Side-chain swaps in an antibody Fv against a Planctomycetales methyltransferase

The site on this methylated-DNA--[protein]-cysteine S-methyltransferase from Planctomycetales posed a mixed chemical problem. Its helices presented nonpolar side chains among acidic and basic ones, so a binder had to cover a greasy surface while accommodating the charges around it. All structures and binding changes described here were computational predictions, not experimental observations.

Target sequence: MRQLELQQAVDDYFVTGILDWDLDRLDWQGISPFHRQVLLSCAKIPPGDTQTYGKLAATVGSPLAARAVGGAMANNRWPLVIPCHRVVGSNGKLTGYSGEGGVQTKRKLLDMERKLCKST

Starting Fv: VH: QVQLVQSGAEVKKPGSSVKVSCKASGGDAPTYVLSWVRQAPGQGLEWMGGIYTVLGYPNYAQKFQGRVTITADESTSTAYMELSSLRSEDTAVYYCARIVALKSKTRKRRSLGLGIWGQGTTVTVSS VL: QSALTQPASVSASPGQSITISCTGTSSDIRYDYYLSWYQQHPGKAPKLLIFDASERPSGVSHRFSGSKSGNTASLTISGLQAEDEADYYCSSSYSALYQVFGTGTKVTVL

Here is the predicted structure of the unmutated complex.
Amino acid sequence: MRQLELQQAVDDYFVTGILDWDLDRLDWQGISPFHRQVLLSCAKIPPGDTQTYGKLAATVGSPLAARAVGGAMANNRWPLVIPCHRVVGSNGKLTGYSGEGGVQTKRKLLDMERKLCKST
Amino acid sequence: QVQLVQSGAEVKKPGSSVKVSCKASGGDAPTYVLSWVRQAPGQGLEWMGGIYTVLGYPNYAQKFQGRVTITADESTSTAYMELSSLRSEDTAVYYCARIVALKSKTRKRRSLGLGIWGQGTTVTVSS
Amino acid sequence: QSALTQPASVSASPGQSITISCTGTSSDIRYDYYLSWYQQHPGKAPKLLIFDASERPSGVSHRFSGSKSGNTASLTISGLQAEDEADYYCSSSYSALYQVFGTGTKVTVL
Repeated sequence: MRQLELQQAVDDYFVTGILDWDLDRLDWQGISPFHRQVLLSCAKIPPGDTQTYGKLAATVGSPLAARAVGGAMANNRWPLVIPCHRVVGSNGKLTGYSGEGGVQTKRKLLDMERKLCKST
Repeated sequence: QVQLVQSGAEVKKPGSSVKVSCKASGGDAPTYVLSWVRQAPGQGLEWMGGIYTVLGYPNYAQKFQGRVTITADESTSTAYMELSSLRSEDTAVYYCARIVALKSKTRKRRSLGLGIWGQGTTVTVSS
Repeated sequence: QSALTQPASVSASPGQSITISCTGTSSDIRYDYYLSWYQQHPGKAPKLLIFDASERPSGVSHRFSGSKSGNTASLTISGLQAEDEADYYCSSSYSALYQVFGTGTKVTVL
């Protein structure tokens, strides 16, 4: 039931650009308070929008921790649900994506979101 | 309005492979979720597989596992289905179809359906 | 891969109503699966006729209605017209990357 429900939410994402999932349903066991804070803040980035590592670090109260934010993104257990592909370098460059397909997948996901969410 | 335009008819010998293309055109419409469905002469519709085109991850019907390859090239808005080790029973019309999200009046979650279909590609396998 | 069971053919005169059944196992048809119906005229691609068991896409006549109960779905065509002569397929899906089609029903308008 939960796994089927998540699969259908992922289906909706690839048709609409929107993935709607309750983050309290994720298994946060073993994730540091800092990583959890960063991942929850990442989850607030809307589809088609981006946030820099430095800005995300400032948002969670640790403005000099951009590298540590990168570590949280690299260890994200729930790609798409927590949209780490929306976190980019300070000049807008796509750097560091641990999901399959690397930087090219990150670009494709952002392009898809912009097309699907802008056309609505 | 999106259209799916497929490649032309093919005549193939047993044991060979065929690769059918499906190009999305018209409107503002990349196709991000696509299925392939075939129909042998006088027979019903048979789902072969589908793909999330951005991820390049297909899922195949068990019957075709090992013989079918579904891929997508986002830069050209084109998806492909390749069927290998062809047999006479693979003679069919092959369709691509786009999954569309449909607003349900009574459900929170959108429903999905094969809302846009290509014109079909006839593949004939004969010796 | 299994197929959903439909009658091979159904016939009726213009103006009458017909109902086409679509039966699967409990693993093929469930309340939380996407159930749809497709109409196919000879030589043409299928067209989405019903989604979510009972809803019509824009442009589909209200003469077409659908329902689902247990492991059986039904398509009803009321006020049968000559252009309704076609093949009809149900389909069930738990995911965008999975479909199972019914065996198909040929509707003949007498």

Binder residues carry the prefix H: or L: for the heavy or light chain, and target residues have no prefix. Numbering is sequential along each chain. At the start, heavy CDR1 and CDR2 covered the region around F14 and M112, while heavy CDR3 reached V15 and the light chain lay near Q8.

In the first step, the H:Y57K change was predicted to help binding. The tyrosine, in heavy CDR2, had rested against E100 and hydrogen-bonded to it, whereas the lysine only grazed that glutamate. Direct contact therefore did not explain the gain, although a positive charge may have suited the acidic surroundings. The variant became the running best.

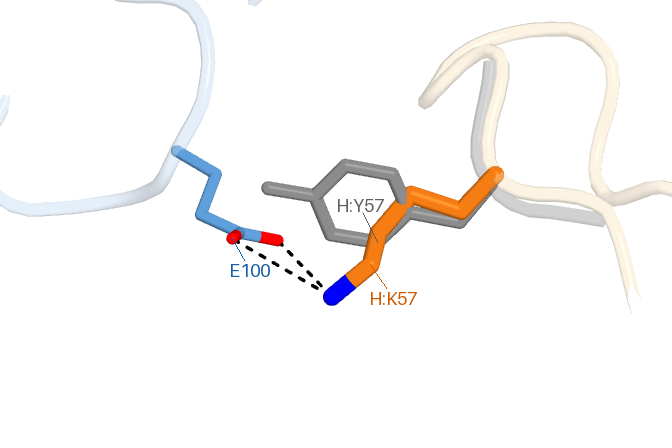
H:Y57K near E100, with the old side chain in gray, the new one in orange and the target residue in blue. Each close-up shows one of several predicted models, with close polar atoms joined by dashes; some don't hold up in repeat predictions, and the text doesn't count them.

The next step paired H:A29S with H:V54Q, which made for a far worse predicted binder. H:A29, in CDR1, had made no lasting contact, but H:V54, in CDR2, had nestled against K108, L109 and M112. The variant could not be placed reliably on the target, so its contacts were unknown. A polar amide on that largely nonpolar surface was a plausible cause, though this step did not separate the swaps. Neither was kept.

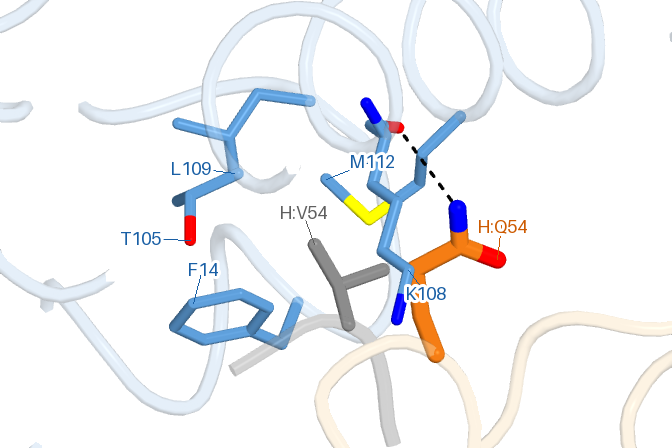
H:V54Q with target residues F14, K108, L109 and M112.

For H:R109Y, in heavy CDR3, computed affinity showed no real departure from the running best. The arginine had formed a salt bridge with E5, touched A9 and hydrogen-bonded to the backbone of D20. Tyrosine gave up the salt bridge, kept the backbone bond and lay along Q8, A9 and D12, while neighbouring H:R110 gained contact with D12 and T16. The gains and the loss may have cancelled, and arginine stayed.

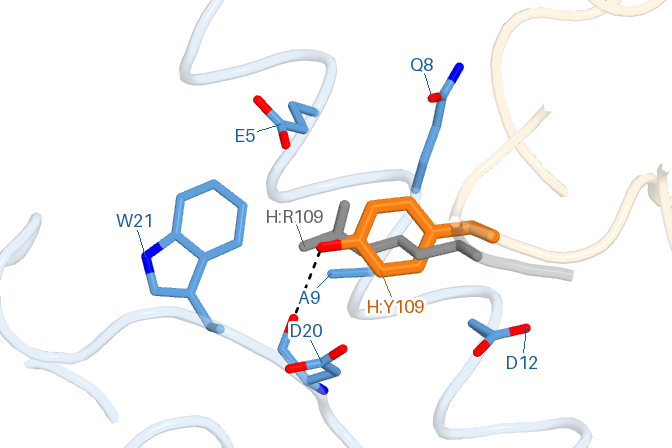
H:R109Y with target residues E5, Q8, A9, D12 and D20.

For modelled binding, H:V54R alone was very harmful. Valine's fit against K108, L109 and M112 again gave way to a complex with no dependable arrangement. Arginine presumably brought too much bulk and an unwelcome charge beside K108. Together with the glutamine result, this suggested that the position needed a nonpolar side chain. The swap was dropped.

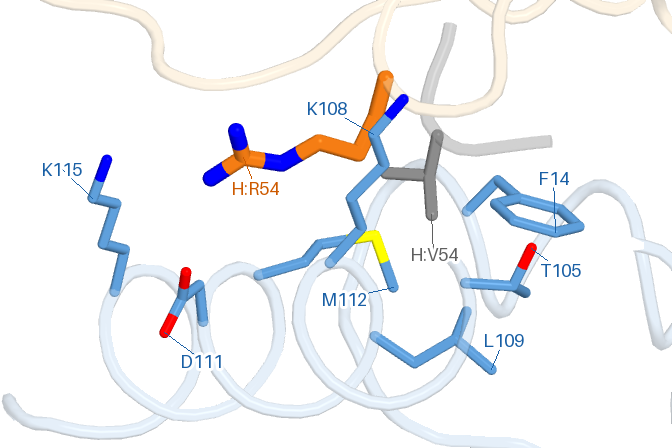
H:V54R with target residues K108, L109, M112 and K115.

With H:P30S and H:L55R together, the predicted grip on the target was looser than before. In CDR1, serine replaced proline's simple contact with K115 by a hydrogen bond. In CDR2, arginine stayed against F14, as leucine had, and added a salt bridge to E100. These polar bonds may not have repaid the cost of drawing a charge out of water beside F14, but either swap could have been responsible. Both were discarded.

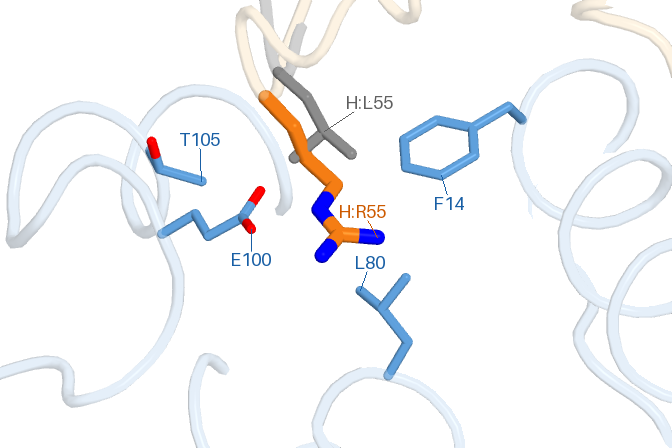
H:L55R with target residues F14, L80, E100 and T105.

Versus the running best, the variant with H:P30D and H:A101H was expected to be the weaker binder. Aspartate turned the contact with K115 into a salt bridge, and the CDR3 histidine met V15, as alanine had. Although H:V54 and H:R109 gained contacts, H:V33 left F14 and L:S95 lost its hydrogen bond to D11. The larger histidine may have nudged the interface out of register. The pair was not carried forward.

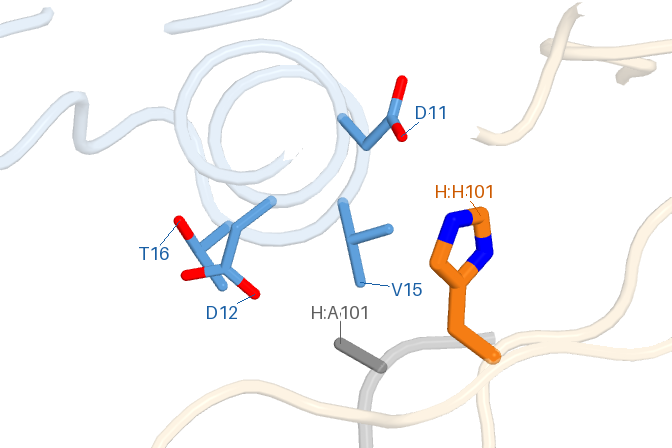
H:A101H with target residues D11, D12, V15 and T16.

The combined H:Y52V and L:S95L change hurt predicted binding. The heavy CDR2 tyrosine had hydrogen-bonded to Q7 and D11 and leaned on V10 and F14, while valine reached only F14. In light CDR3, leucine touched D11 but could not reproduce serine's hydrogen bond. Depriving that carboxylate of both partners was probably costly, though each swap's share was unknown. The running best stood.

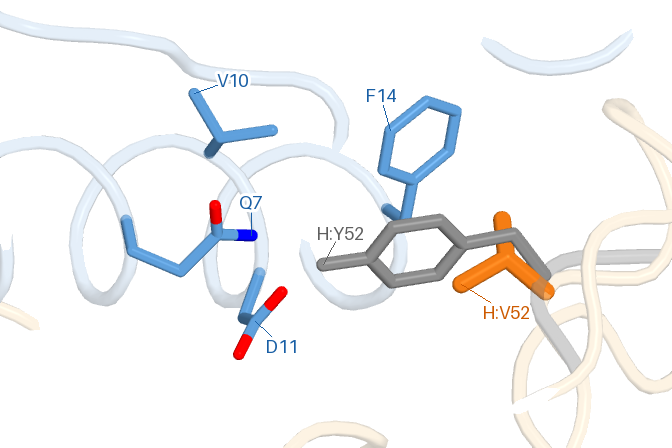
H:Y52V with target residues Q7, V10, D11 and F14.

Against the target, H:P30D with H:R110P made for a better modelled binder. Aspartate preserved proline's contact with K115 and added a salt bridge. In CDR3, the new proline only brushed D12 and T16, like the arginine before it, but adjacent H:R109 moved from A9 to Q8 and formed a salt bridge with D12. Proline may have stiffened the loop in a useful shape. Since H:P30D had also appeared in a losing pair, the credit belonged to the combination, and both swaps entered the running best.

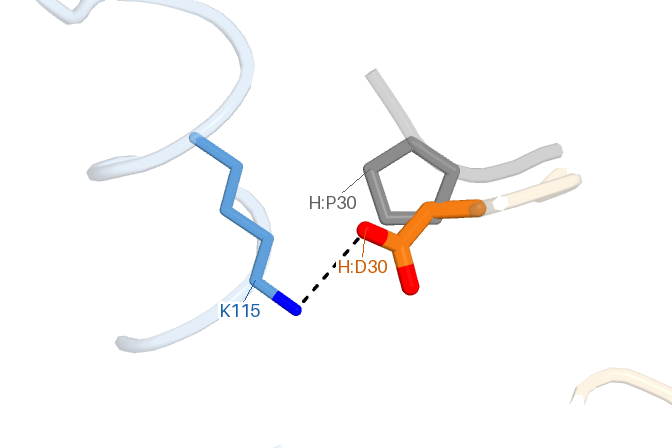
H:P30D with target residue K115.

For H:Y32W, in heavy CDR1, computed affinity declined from the running best. Tyrosine had lain against M112 and L116, and tryptophan kept those contacts while also reaching K115. The contacts did not explain the decline, though the larger ring may have fitted less comfortably. Tyrosine was retained.

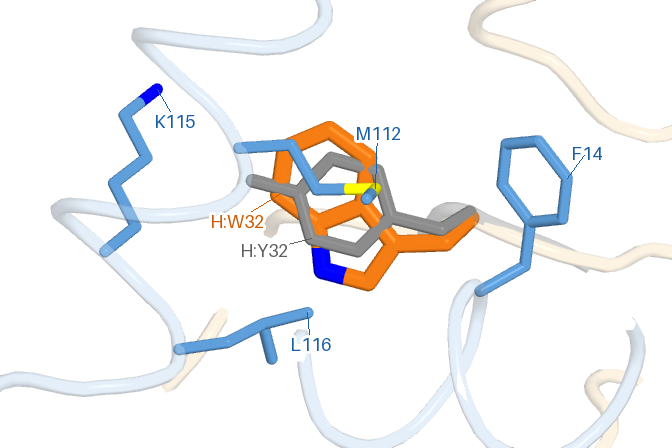
H:Y32W with target residues F14, M112, K115 and L116.

For predicted binding, H:K57F together with L:Y33F was harmful. The heavy-chain phenylalanine pressed against E100, which lysine had only skimmed, and the light CDR1 residue lost its faint contact with L4 and Q8. Elsewhere, new contacts formed with F14, V15 and L109, but H:D30 let go of K115 and H:A101 left V15. The result agreed with a preference for lysine over an aromatic ring at H:57, without isolating it. Neither swap was kept.

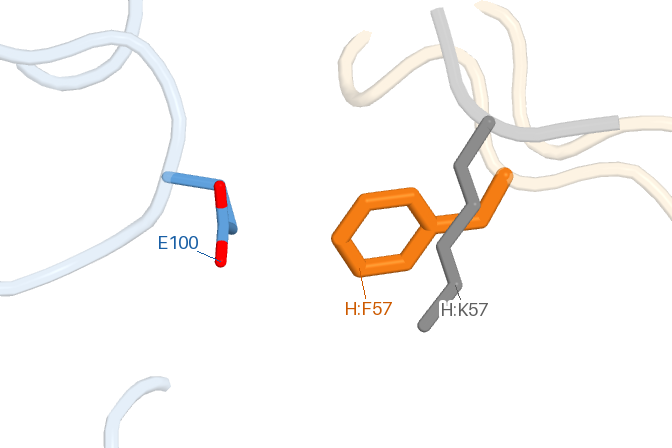
H:K57F with target residue E100.

With L:Y94N and L:S95D, both in light CDR3, the modelled grip was looser than before. Asparagine preserved tyrosine's contact with L4 and its backbone hydrogen bond to Q8. Aspartate still touched Q7, but it lost serine's hydrogen bonds to Q7 and D11 and set a negative charge beside D11. Repulsion was a likely contributor, although losing the aromatic ring might also have mattered. The pair was dropped.

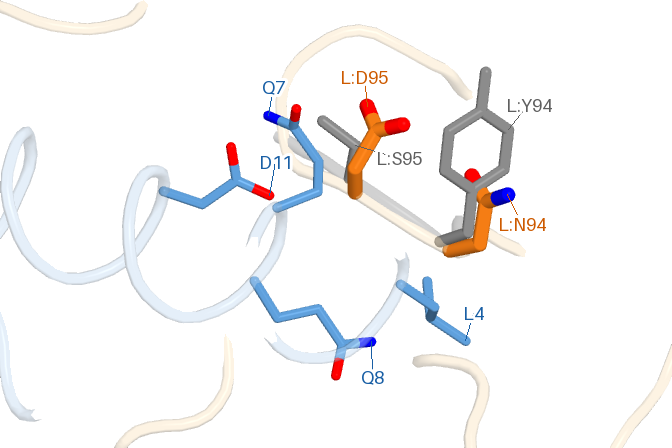
L:Y94N and L:S95D with target residues L4, Q7, Q8 and D11.

Versus the running best, the H:L55M and L:S95R variant was predicted to be the weaker binder. Methionine extended leucine's contact with F14 to T105 and L109, and arginine exchanged serine's hydrogen bonds for a salt bridge with D11. However, L:D32 and L:Y34 both lost hold of Q8. The long arginine may have displaced the light chain despite its complementary charge, though methionine could not be cleared. The running best was unchanged.

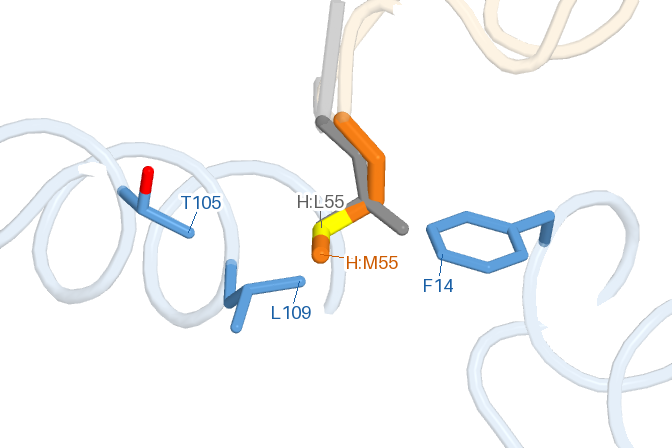
H:L55M with target residues F14, T105 and L109.

The combined H:Y52I and H:V54I change helped predicted binding. H:I52 gave up tyrosine's hydrogen bonds and sat against D11 and F14, while H:I54 kept valine's contacts with K108, L109 and M112 and also reached F14. Salt bridges appeared from H:D28 to K115 and from framework H:E74 to K108, as H:R109 and L:D32 released Q8. Fuller nonpolar coverage around F14 plausibly outweighed the lost bonds. Neither isoleucine was tested alone, but the tyrosine was evidently dispensable in this setting. Both swaps were carried forward.

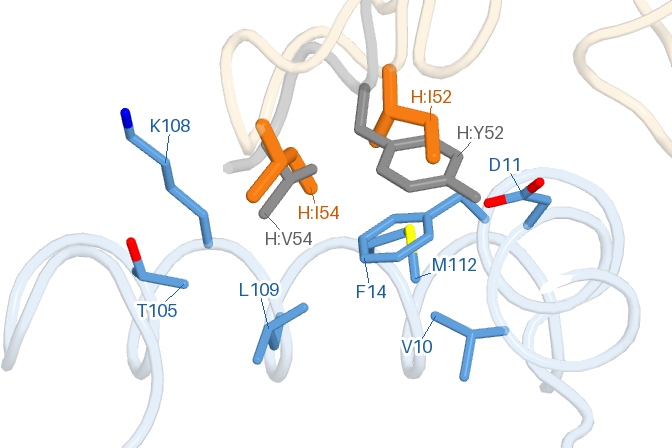
H:Y52I and H:V54I with target residues D11, F14, K108, L109 and M112.

Against the target, L:I29M with L:D32G made for an essentially unchanged binder in the prediction. Neither light CDR1 position held a persistent contact before or after, which probably explained the indifference. The swaps were not adopted.

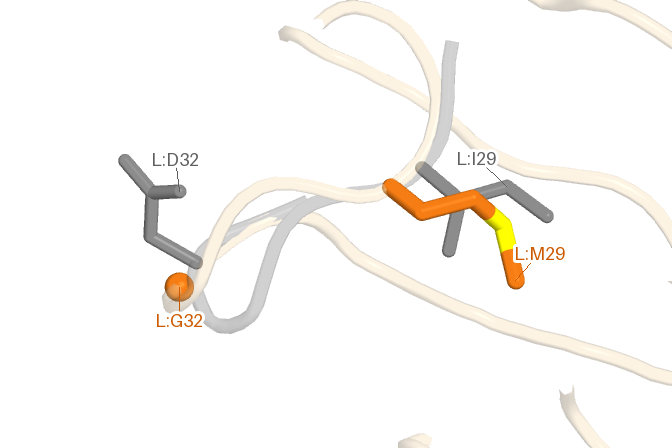
L:I29M and L:D32G, with no target residue close enough to be drawn.

The best design overall carried H:P30D, H:Y52I, H:V54I, H:Y57K and H:R110P, with the light chain unaltered. It was predicted to bind far better than the start, and its interface was modelled with confidence.

Final Fv: VH: QVQLVQSGAEVKKPGSSVKVSCKASGGDADTYVLSWVRQAPGQGLEWMGGIITILGKPNYAQKFQGRVTITADESTSTAYMELSSLRSEDTAVYYCARIVALKSKTRKRPSLGLGIWGQGTTVTVSS VL: QSALTQPASVSASPGQSITISCTGTSSDIRYDYYLSWYQQHPGKAPKLLIFDASERPSGVSHRFSGSKSGNTASLTISGLQAEDEADYYCSSSYSALYQVFGTGTKVTVL

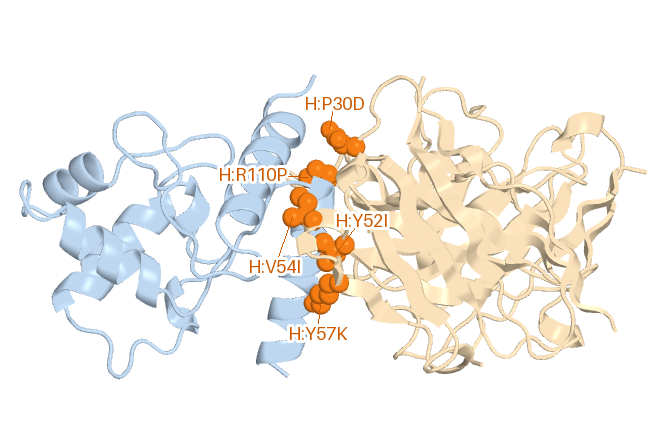
The whole final complex, with the target in pale blue, the binder in pale orange and the side chains that differ from the start as orange spheres.

The predictions favored a nonpolar centre over F14, V15, L109 and M112, supplied by the branched aliphatic side chains of H:V33, H:I52, H:I54 and H:L55. H:Y32 extended that cover to L116, while H:I99, H:L112 and the small H:A101 gathered around V15. At the rim they favored complementary charge: in the final model, H:D28 and H:D30 paired with K115, H:E74 with K108, and H:K57 with D11. H:P110 rested against T16, and the light chain contributed hydrogen bonds to D12 from L:Y34 and the backbone of L:A96, with a small, neutral serine at L:95 beside Q8.

The clearest things to avoid were arginine, and probably other polar side chains, at H:54, and tryptophan at H:32. Paired swaps argued more tentatively against longer side chains at H:55, histidine at H:101, and bulk or charge at L:95, while aromatic rings at H:57 fared worse than lysine. An added salt bridge or a broader contact did not by itself ensure better predicted binding, and seemed to pay only when the nonpolar centre stayed well seated.